User: How can an antibody grip a surface where greasy side chains lie among lysines and acidic residues? The target is a winged helix DNA-binding domain-containing protein from the TACK group, and the binder is an Fv.

Target: MAKNASSALEMERLNPELMNAKRFLIATTLYLFGPKTEAELVKALSISWGDLDSNLRRLREKGYVEEKKVFTSLGPRTVVKLTDRGVQEYAKLVEELKKVLSHISSGEKLS

Starting Fv: VH: QVQLVQSGAEVKKPGASVKVSCKAFGYTFILYSIHWVRQAPGQGLEWVGWIDPDTGKTNYAQKFQGRVTMTRDTSISTAYMELSRLRSDDTAVYYCARSTTPKNPFSIWGQGTMVTVSS VL: DIQMTQSPSSVSASVGDRVTIACRASESVLLLLNWYQQRPGKAPQLLIYAAFFLGSGVPSRFSGSGSGTDFTLTINSLQPEDFATYYCQQGYSQTRTFGGGTKLEIK

In silico complex, binder last:
């Protein structure tokens, strides 16, 4: 079994939908803390409602997030969560970023 | 506060079916999948399958295809696992479990339900 | 289904020892590998998630490493409560699978 190239230098392996800063932070928040309402995401990430709406649409179209309707003591709520595909793609991106960061760190060490 | 409480022990004869319940407390039931894991006496953990409580969609381990059915009743926050055509090697403790977040899979477990299959 | 192979199946050790348990997946599961501890008569408890991270309340003597197909759980300075059975579990595919377990016994 042979490797044909260093995976640390294959920048095209970085998921373009998740490499957007706002979408990365949305996915990271959902990965770490589970389902969140849109209001919770706006507050946690300090982004506008318009920015959240457009970025959630992009993630939903790729099948990375889904919305769930829940009924609480304070009334109905819509929450956002990562799908199984979203979790897999996020984990894949983290793996590739770790390779890139490791490559940069080793190239920068002169002592 | 967050917990899963399972139905009591069952004794069954070969060929029968068993239905184990798993009631969820302290969280919004439809937001998280419920998984079933079994453990025969002295043996390891064996994943049986999962159900999405919101949609009712299921996935089963290949070994259990055709014999297991997972359902739920969202009005009482309860998941069910039914195993049919029981054999003596189905004797095991059956657990339900839930992930809290993607980073904490199976962090909440039920207490287990002993199912004994004997003639 | 992704096959998970644990080794060794059992190990005898003394309080204070360092123990390493291996887990191998039949195909890459990225970093989506979890470890569980099960004490006799109890339900399993999450120990390590995403290959590296300690579950809530888990002591720092536990650590995980690896990615892809090869993973390791290390226990430094064993304590009496650590004598239990340990399972790896892949969370990559929709059909989860567990390793066969490693029973850690007092020597």
């Amino acid at each position: 079994m042979a490797k044909n190239a260093s995976s640390a230098l294959e920048m095209e392996r970085l998921n373009p939908e998740l490499m957007n800063a706002k979408r990365f932070l949305i996915a990271t928040t959902l990965y770490l803390f589970g389902p969140k309402t849109e209001a919770e995401l706006v507050k946690a990430l300090s982004i506008s409602w318009g920015d959240l709406d457009s970025n959630l649409r992009r993630l939903r179209e790729k099948g990375y997030v889904e919305e769930k309707k829940v009924f609480t003591s304070l009334g109905p709520r819509t929450v956002v969560k990562l799908t199984d595909r979203g979790v897999q793609e996020y984990a894949k991106l983290v793996e590739e970023l770790k390779k890139v960061l490791s490559h940069i760190s080793s190239g920068e060490k002169l002592s | 506060q967050v917990q899963l409480v399972q139905s009591g022990a069952e004794v069954k004869k070969p060929g029968a079916s068993v239905k184990v319940s798993c009631k969820a407390f302290g969280y919004t039931f439809i937001l998280y999948s419920i998984h079933w894991v079994r453990q025969a006496p002295g043996q390891g953990l064996e994943w049986v399958g999962w159900i999405d409580p919101d949609t009712g969609k299921t996935n089963y381990a290949q070994k259990f295809q055709g014999r297991v059915t997972m359902t739920r009743d969202t009005s009482i926050s309860t998941a069910y696992m039914e195993l049919s055509r029981l054999r003596s090697d189905d004797t095991a403790v059956y657990y339900c479990a839930r992930s809290t977040t993607p980073k904490n899979p199976f962090s909440i477990w039920g207490q287990g339900t002993m199912v004994t299959v004997s003639s | 289904d992704i096959q998970m192979t644990q080794s060794p199946s059992s190990v005898s050790a003394s309080v204070g020892d360092r123990v390493t348990i291996a887990c191998r997946a039949s195909e890459s599961v990225l970093l989506l590998l979890n470890w569980y501890q099960q004490r006799p008569g109890k339900a399993p408890q999450l120990l390590i998630y995403a290959a590296f991270f300690l579950g809530s309340g888990v002591p720092s003597r536990f650590s995980g490493s690896g990615s892809g197909t090869d993973f390791t759980l290390t226990i430094n300075s064993l304590q009496p409560e650590d004598f239990a059975t340990y399972y790896c579990q892949q969370g990559y595919s929709q059909t989860r699978t567990f390793g066969g377990g490693t029973k850690l016994e007092i020597k």

Expert: It has to cover nonpolar patches on helices and strands while leaving nearby charges either solvated or paired. The structures and binding effects here are computed, not measured, however plausible they look. H: and L: mark the binder's heavy and light chains, and target residues have no prefix. Numbering runs sequentially along each chain.

User: Evaluate L:Leu30Asn with L:Ser93Asn: better binder, worse binder, or equivalent?

Expert: A worse binder, by prediction. L:Leu30 in CDR-L1 rests against target Ala91 and Lys92, while L:Ser93 in CDR-L3 grazes Gln88. The candidate has no reliable pose. Lost nonpolar contact may be responsible, but the two edits cannot be separated here. The start remains the baseline, the best design so far.

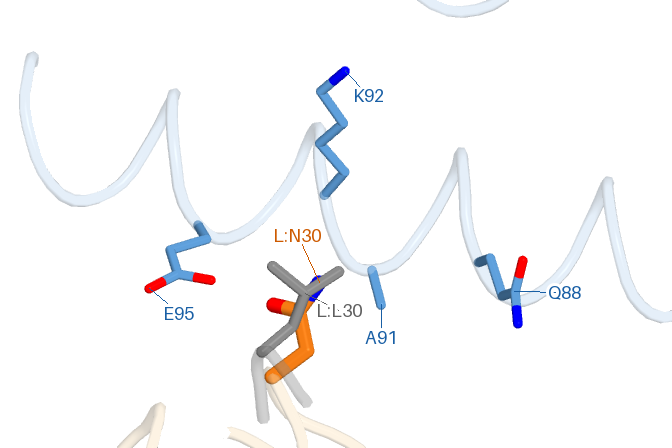
L:Leu30Asn near target Ala91 and Lys92, with the old side chain gray, the new one orange and target residues blue. Throughout, dashed lines are the polar contacts of just the one model drawn; the text counts only contacts that most of the models share.

User: Predict the outcome of H:Tyr32Gln on complex formation.

Expert: Complex formation is predicted to be disfavoured. This CDR-H1 tyrosine lies against Pro35 in a target loop. Aromatic rings pair well with proline, and glutamine probably cannot replace that flat surface, although its placement is uncertain.

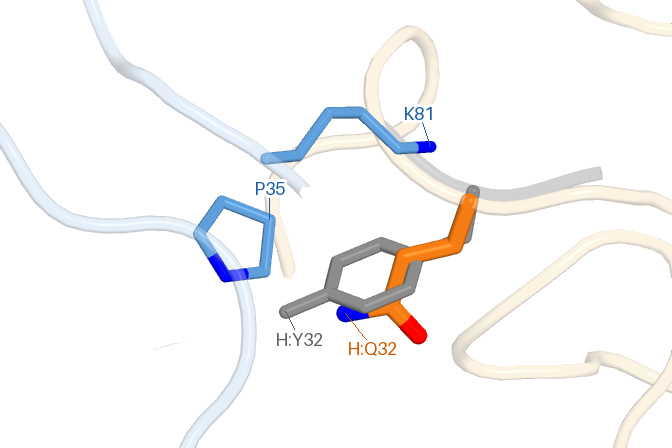
H:Tyr32Gln laid onto the baseline pose, beside target Pro35 and Lys81.

User: If H:Asp52Trp goes in, is the complex more or less stable?

Expert: Less stable, in the model. H:Asp52 in CDR-H2 forms a salt bridge with target Lys68, despite the like charge of Glu66 nearby. Tryptophan yields no dependable pose. Losing the bridge or adding bulk presumably outweighs any relief from repulsion.

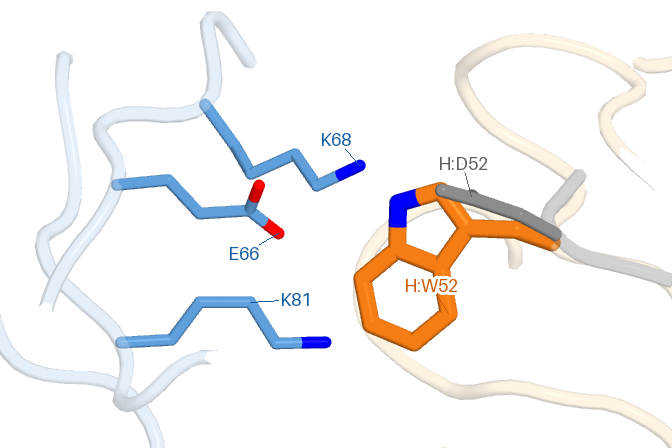
H:Asp52Trp laid onto the baseline pose, near target Glu66, Lys68 and Lys81.

User: Does H:Asp54Thr make a better, worse or equivalent binder?

Expert: A worse one is predicted. H:Asp54, also in CDR-H2, touches target Lys68 and pairs with its charge. The candidate's geometry is unsettled, but neutral threonine cannot keep that salt bridge, which is the likely cost.

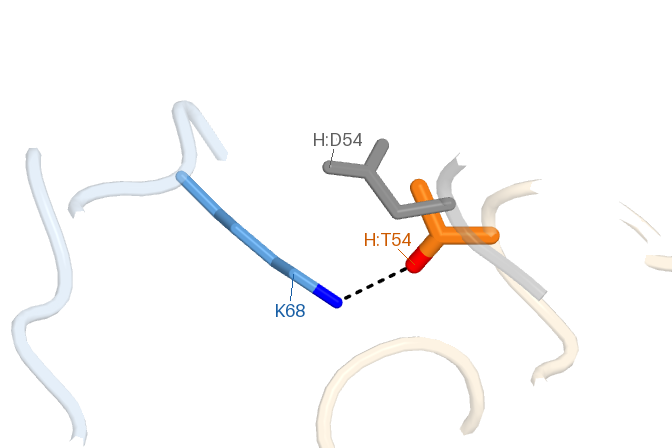
H:Asp54Thr beside target Lys68.

User: What does H:Ser33Tyr do to complex formation?

Expert: It is predicted to favour it strongly, and this candidate becomes the baseline. The CDR-H1 serine has no consistent target contact, and tyrosine only brushes Lys81. More changes in CDR-H3: H:Thr100 gains contact with target Pro35 and a backbone hydrogen bond to Lys81, and H:Thr101 gains a hydrogen bond to Asp84. L:Tyr92 loses its backbone bond to Gln88. The ring may work indirectly, by positioning the neighbouring loop.

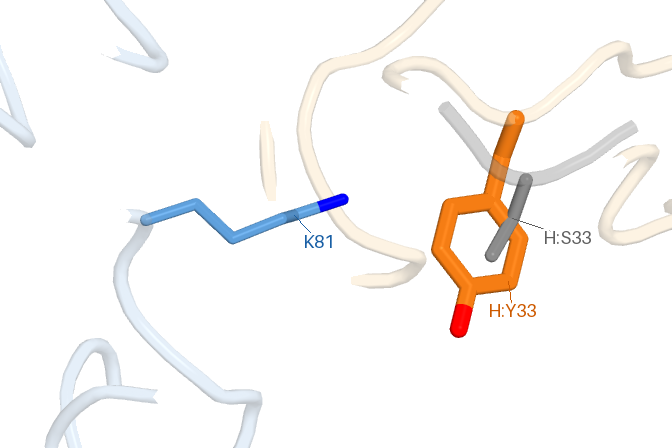
H:Ser33Tyr beside target Lys81.

User: Is the complex more or less stable with H:Thr28Val?

Expert: About equally stable, as computed, so the baseline stands. Both similarly shaped side chains reach from CDR-H1 to target Val70, suggesting that the threonine hydroxyl adds little.

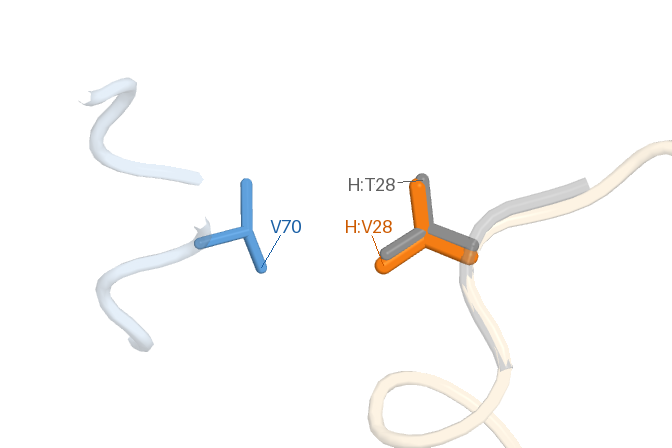
H:Thr28Val beside target Val70.

User: How does L:Leu30Arg rate as a binder?

Expert: Far worse, by prediction. The baseline leucine leans on target Lys92, whereas the arginine candidate cannot be placed with confidence. Putting a positive charge beside that lysine plausibly trades packing for repulsion.

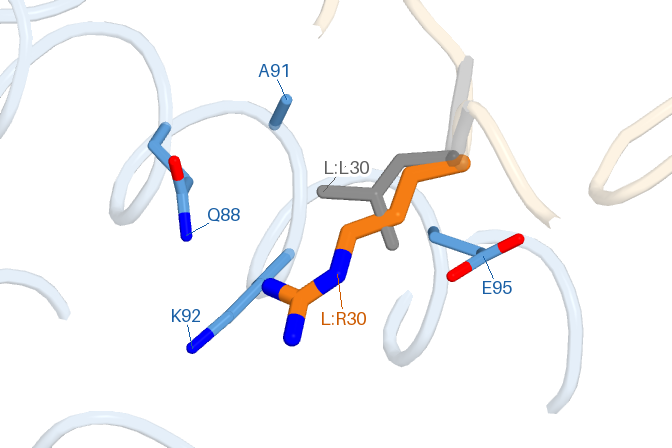
L:Leu30Arg laid onto the baseline pose, near target Ala91, Lys92 and Glu95.

User: Predict the effect of H:Asp52Thr on complex formation.

Expert: It is expected to be strongly disfavoured, with no trustworthy pose. In this baseline H:Asp52 only skims target Lys68, so direct contact does not explain such a large loss. Longer-range attraction or loop shape may matter.

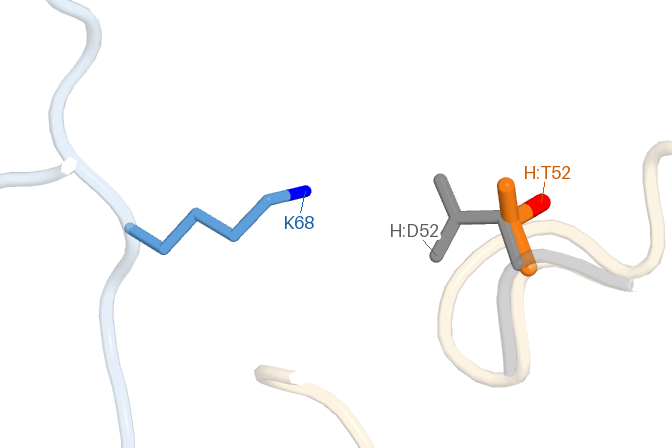
H:Asp52Thr beside target Lys68.

User: With L:Phe53Tyr, does the complex gain or lose stability?

Expert: It gains predicted stability, and the edit joins the baseline. The CDR-L2 phenylalanine contacts target Tyr31 and Leu32, while tyrosine keeps only Leu32. The added hydroxyl shows no new bond in this candidate, so the contacts leave the gain unexplained.

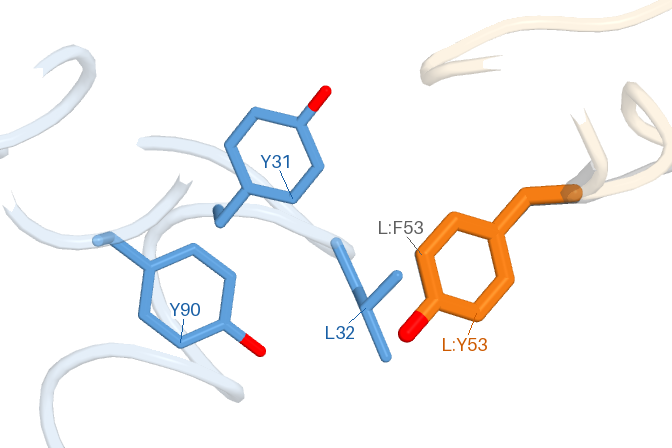
L:Phe53Tyr near target Tyr31, Leu32 and Tyr90.

User: Evaluate L:Leu30Asn on its own.

Expert: A far worse binder is predicted. Leucine's contact with target Lys92 gives way to an uncertain pose. Asparagine is close in size but polar, which suggests that this position needs a nonpolar surface, perhaps against the lysine's hydrocarbon stem.

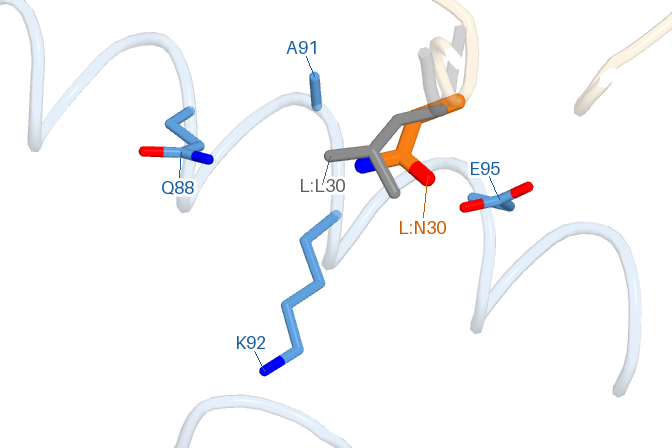
L:Leu30Asn near target Gln88, Ala91, Lys92 and Glu95.

User: How do H:Lys103Arg and L:Leu30Ile together affect complex formation?

Expert: They are predicted to leave it essentially unaffected, and the pair is not kept. In CDR-H3, arginine preserves lysine's salt bridge and backbone hydrogen bond to target Asp84 but drops its contact with Gln88. Isoleucine touches Ala91 as well as Lys92. Elsewhere, H:Thr101 gains contact with Asp84, L:Phe52 meets Val94, and L:Tyr92 hydrogen-bonds to Gln88. Extra contacts do not guarantee a better design.

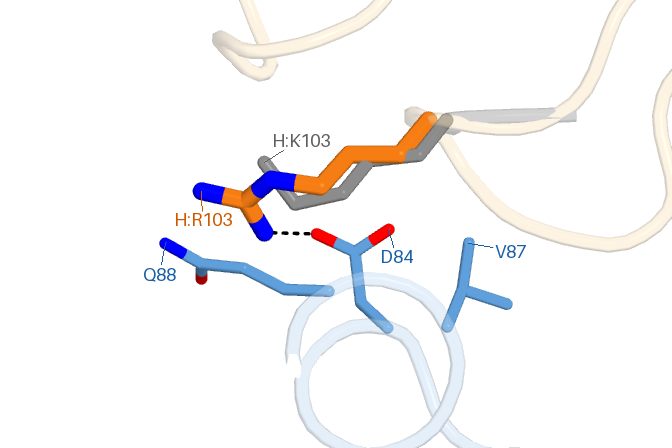
H:Lys103Arg near target Asp84, Val87 and Gln88.

User: If H:Leu31Phe goes in, what happens to stability?

Expert: The modelled complex is far less stable. This CDR-H1 leucine nestles among target Pro35, Lys68, Val70 and Val79, with a backbone hydrogen bond to Lys81. Phenylalanine gives no convincing pose, probably because its rigid ring is too large for that space.

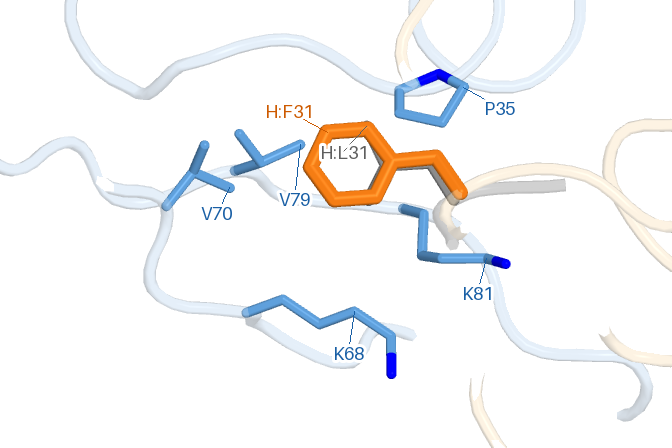
H:Leu31Phe among target Pro35, Lys68, Val70, Val79 and Lys81.

User: Is H:Lys103Arg with L:Tyr53Ile better, worse or equivalent?

Expert: Equivalent in predicted binding, so the baseline is unchanged. Arginine retains lysine's interactions with target Asp84 and Gln88, and isoleucine takes over tyrosine's contact with Leu32, though L:Tyr92 loses touch with Gln88. Both replacements seem to do much the same jobs as before.

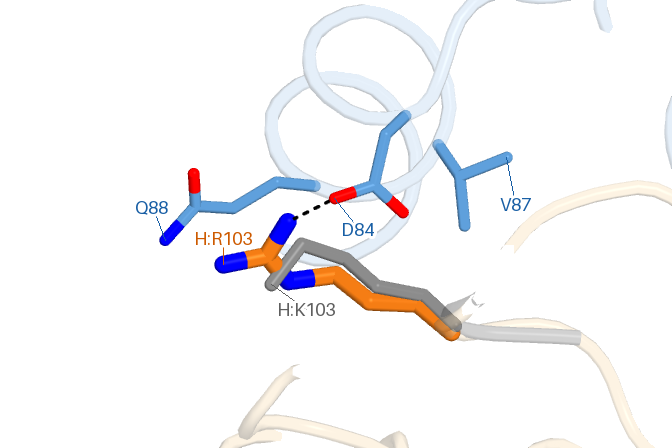
H:Lys103Arg beside target Asp84, Val87 and Gln88.

User: Predict the outcome of L:Leu30Ile alone.

Expert: Complex formation is predicted to be favoured, making this the baseline. Where leucine meets only target Lys92, isoleucine spans Ala91, Lys92 and Glu95, and L:Phe52 picks up Val94. Branching nearer the backbone may suit this helix. The result also hints that H:Lys103Arg offsets the benefit when the two are paired.

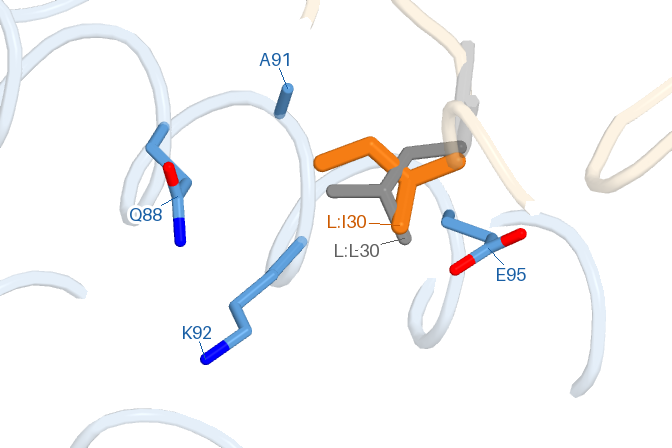
L:Leu30Ile near target Ala91, Lys92 and Glu95.

User: Does L:Leu31Phe make the complex more or less stable?

Expert: Much less stable, by prediction. This CDR-L1 leucine covers target Val94 and Glu95, while phenylalanine shifts to Ala91 and Val94. H:Thr101 loses its hydrogen bond to Asp84, L:Tyr49 leaves Tyr31, and L:Phe52 leaves Val94. The larger ring appears to disturb how both chains sit.

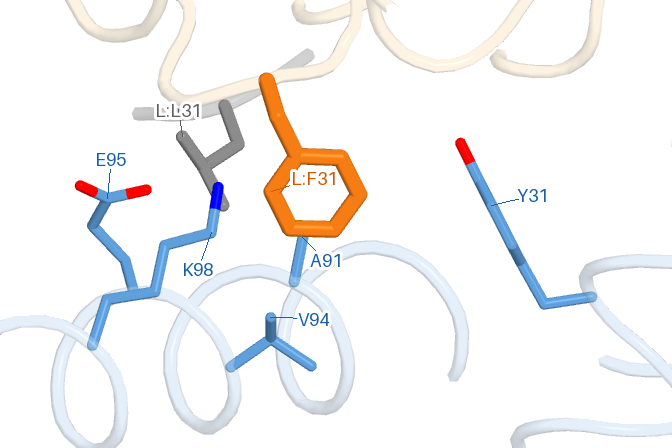
L:Leu31Phe near target Ala91, Val94 and Glu95.

User: Evaluate H:Pro102Asn with L:Tyr53Ile.

Expert: A better binder is predicted, and both edits are kept. Proline in CDR-H3 simply touches target Asp84, while asparagine adds backbone and side-chain hydrogen bonds to it. L:Tyr53 in this baseline contacts target Tyr31 and Leu32 and hydrogen-bonds to Tyr90, but isoleucine retains only Leu32. Also lost are H:Ile30 on Val70, L:Tyr49 on Leu32 and the bond from L:Gln94 to Asp84. Asparagine offers hydrogen-bond donors that proline lacks, a plausible benefit, but neither edit is tested alone.

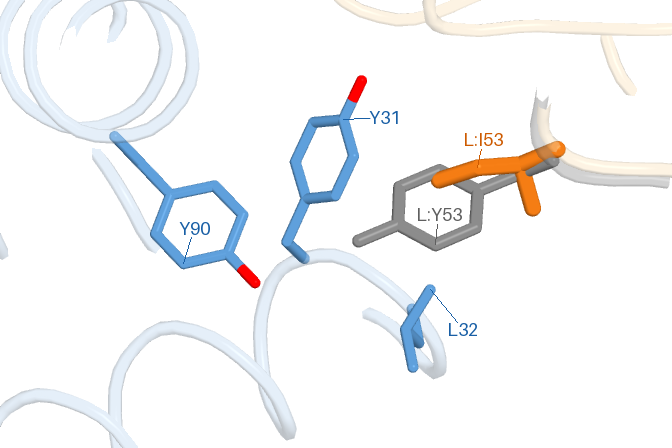
L:Tyr53Ile near target Tyr31, Leu32 and Tyr90.

User: Which design is best overall?

Expert: That candidate, which is predicted to bind far better than the start. Its net edits are H:Ser33Tyr, H:Pro102Asn, L:Leu30Ile and L:Phe53Ile.

Final Fv: VH: QVQLVQSGAEVKKPGASVKVSCKAFGYTFILYYIHWVRQAPGQGLEWVGWIDPDTGKTNYAQKFQGRVTMTRDTSISTAYMELSRLRSDDTAVYYCARSTTNKNPFSIWGQGTMVTVSS VL: DIQMTQSPSSVSASVGDRVTIACRASESVILLLNWYQQRPGKAPQLLIYAAFILGSGVPSRFSGSGSGTDFTLTINSLQPEDFATYYCQQGYSQTRTFGGGTKLEIK

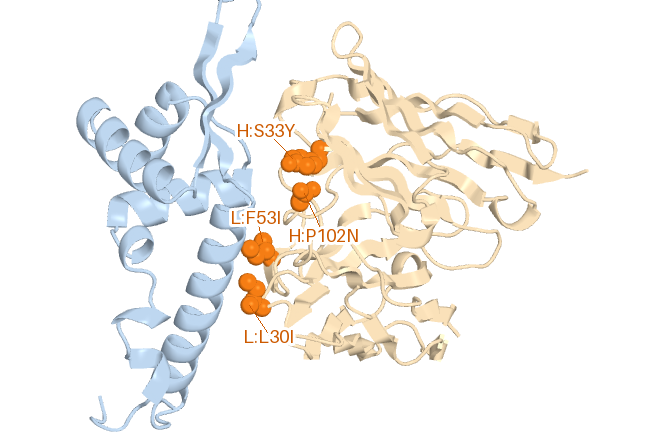
The whole final complex, with the target pale blue, the binder pale orange and side chains that differ from the start as orange spheres.

User: What does this target want from a binder?

Expert: Along the target's strands and Pro35 loop, the predictions favour a snug aliphatic H:Leu31, an aromatic H:Tyr32, and acidic H:Asp52 and H:Asp54 near Lys68. H:Tyr33 brings a large gain despite little direct contact. Around target Asp84, they favour hydrogen-bond donors in CDR-H3, namely H:Thr101 and, less certainly, H:Asn102. Against the helix from Ala91 to Glu95, they favour branched nonpolar side chains, L:Ile30 and L:Leu31.

There is some freedom at H:28, which accepts threonine or valine, and apparently at L:53, where either a ring or isoleucine reaches target Leu32. The predictions argue against asparagine or arginine at L:30, phenylalanine at H:31 or L:31, glutamine at H:32, and removing either of those CDR-H2 aspartates.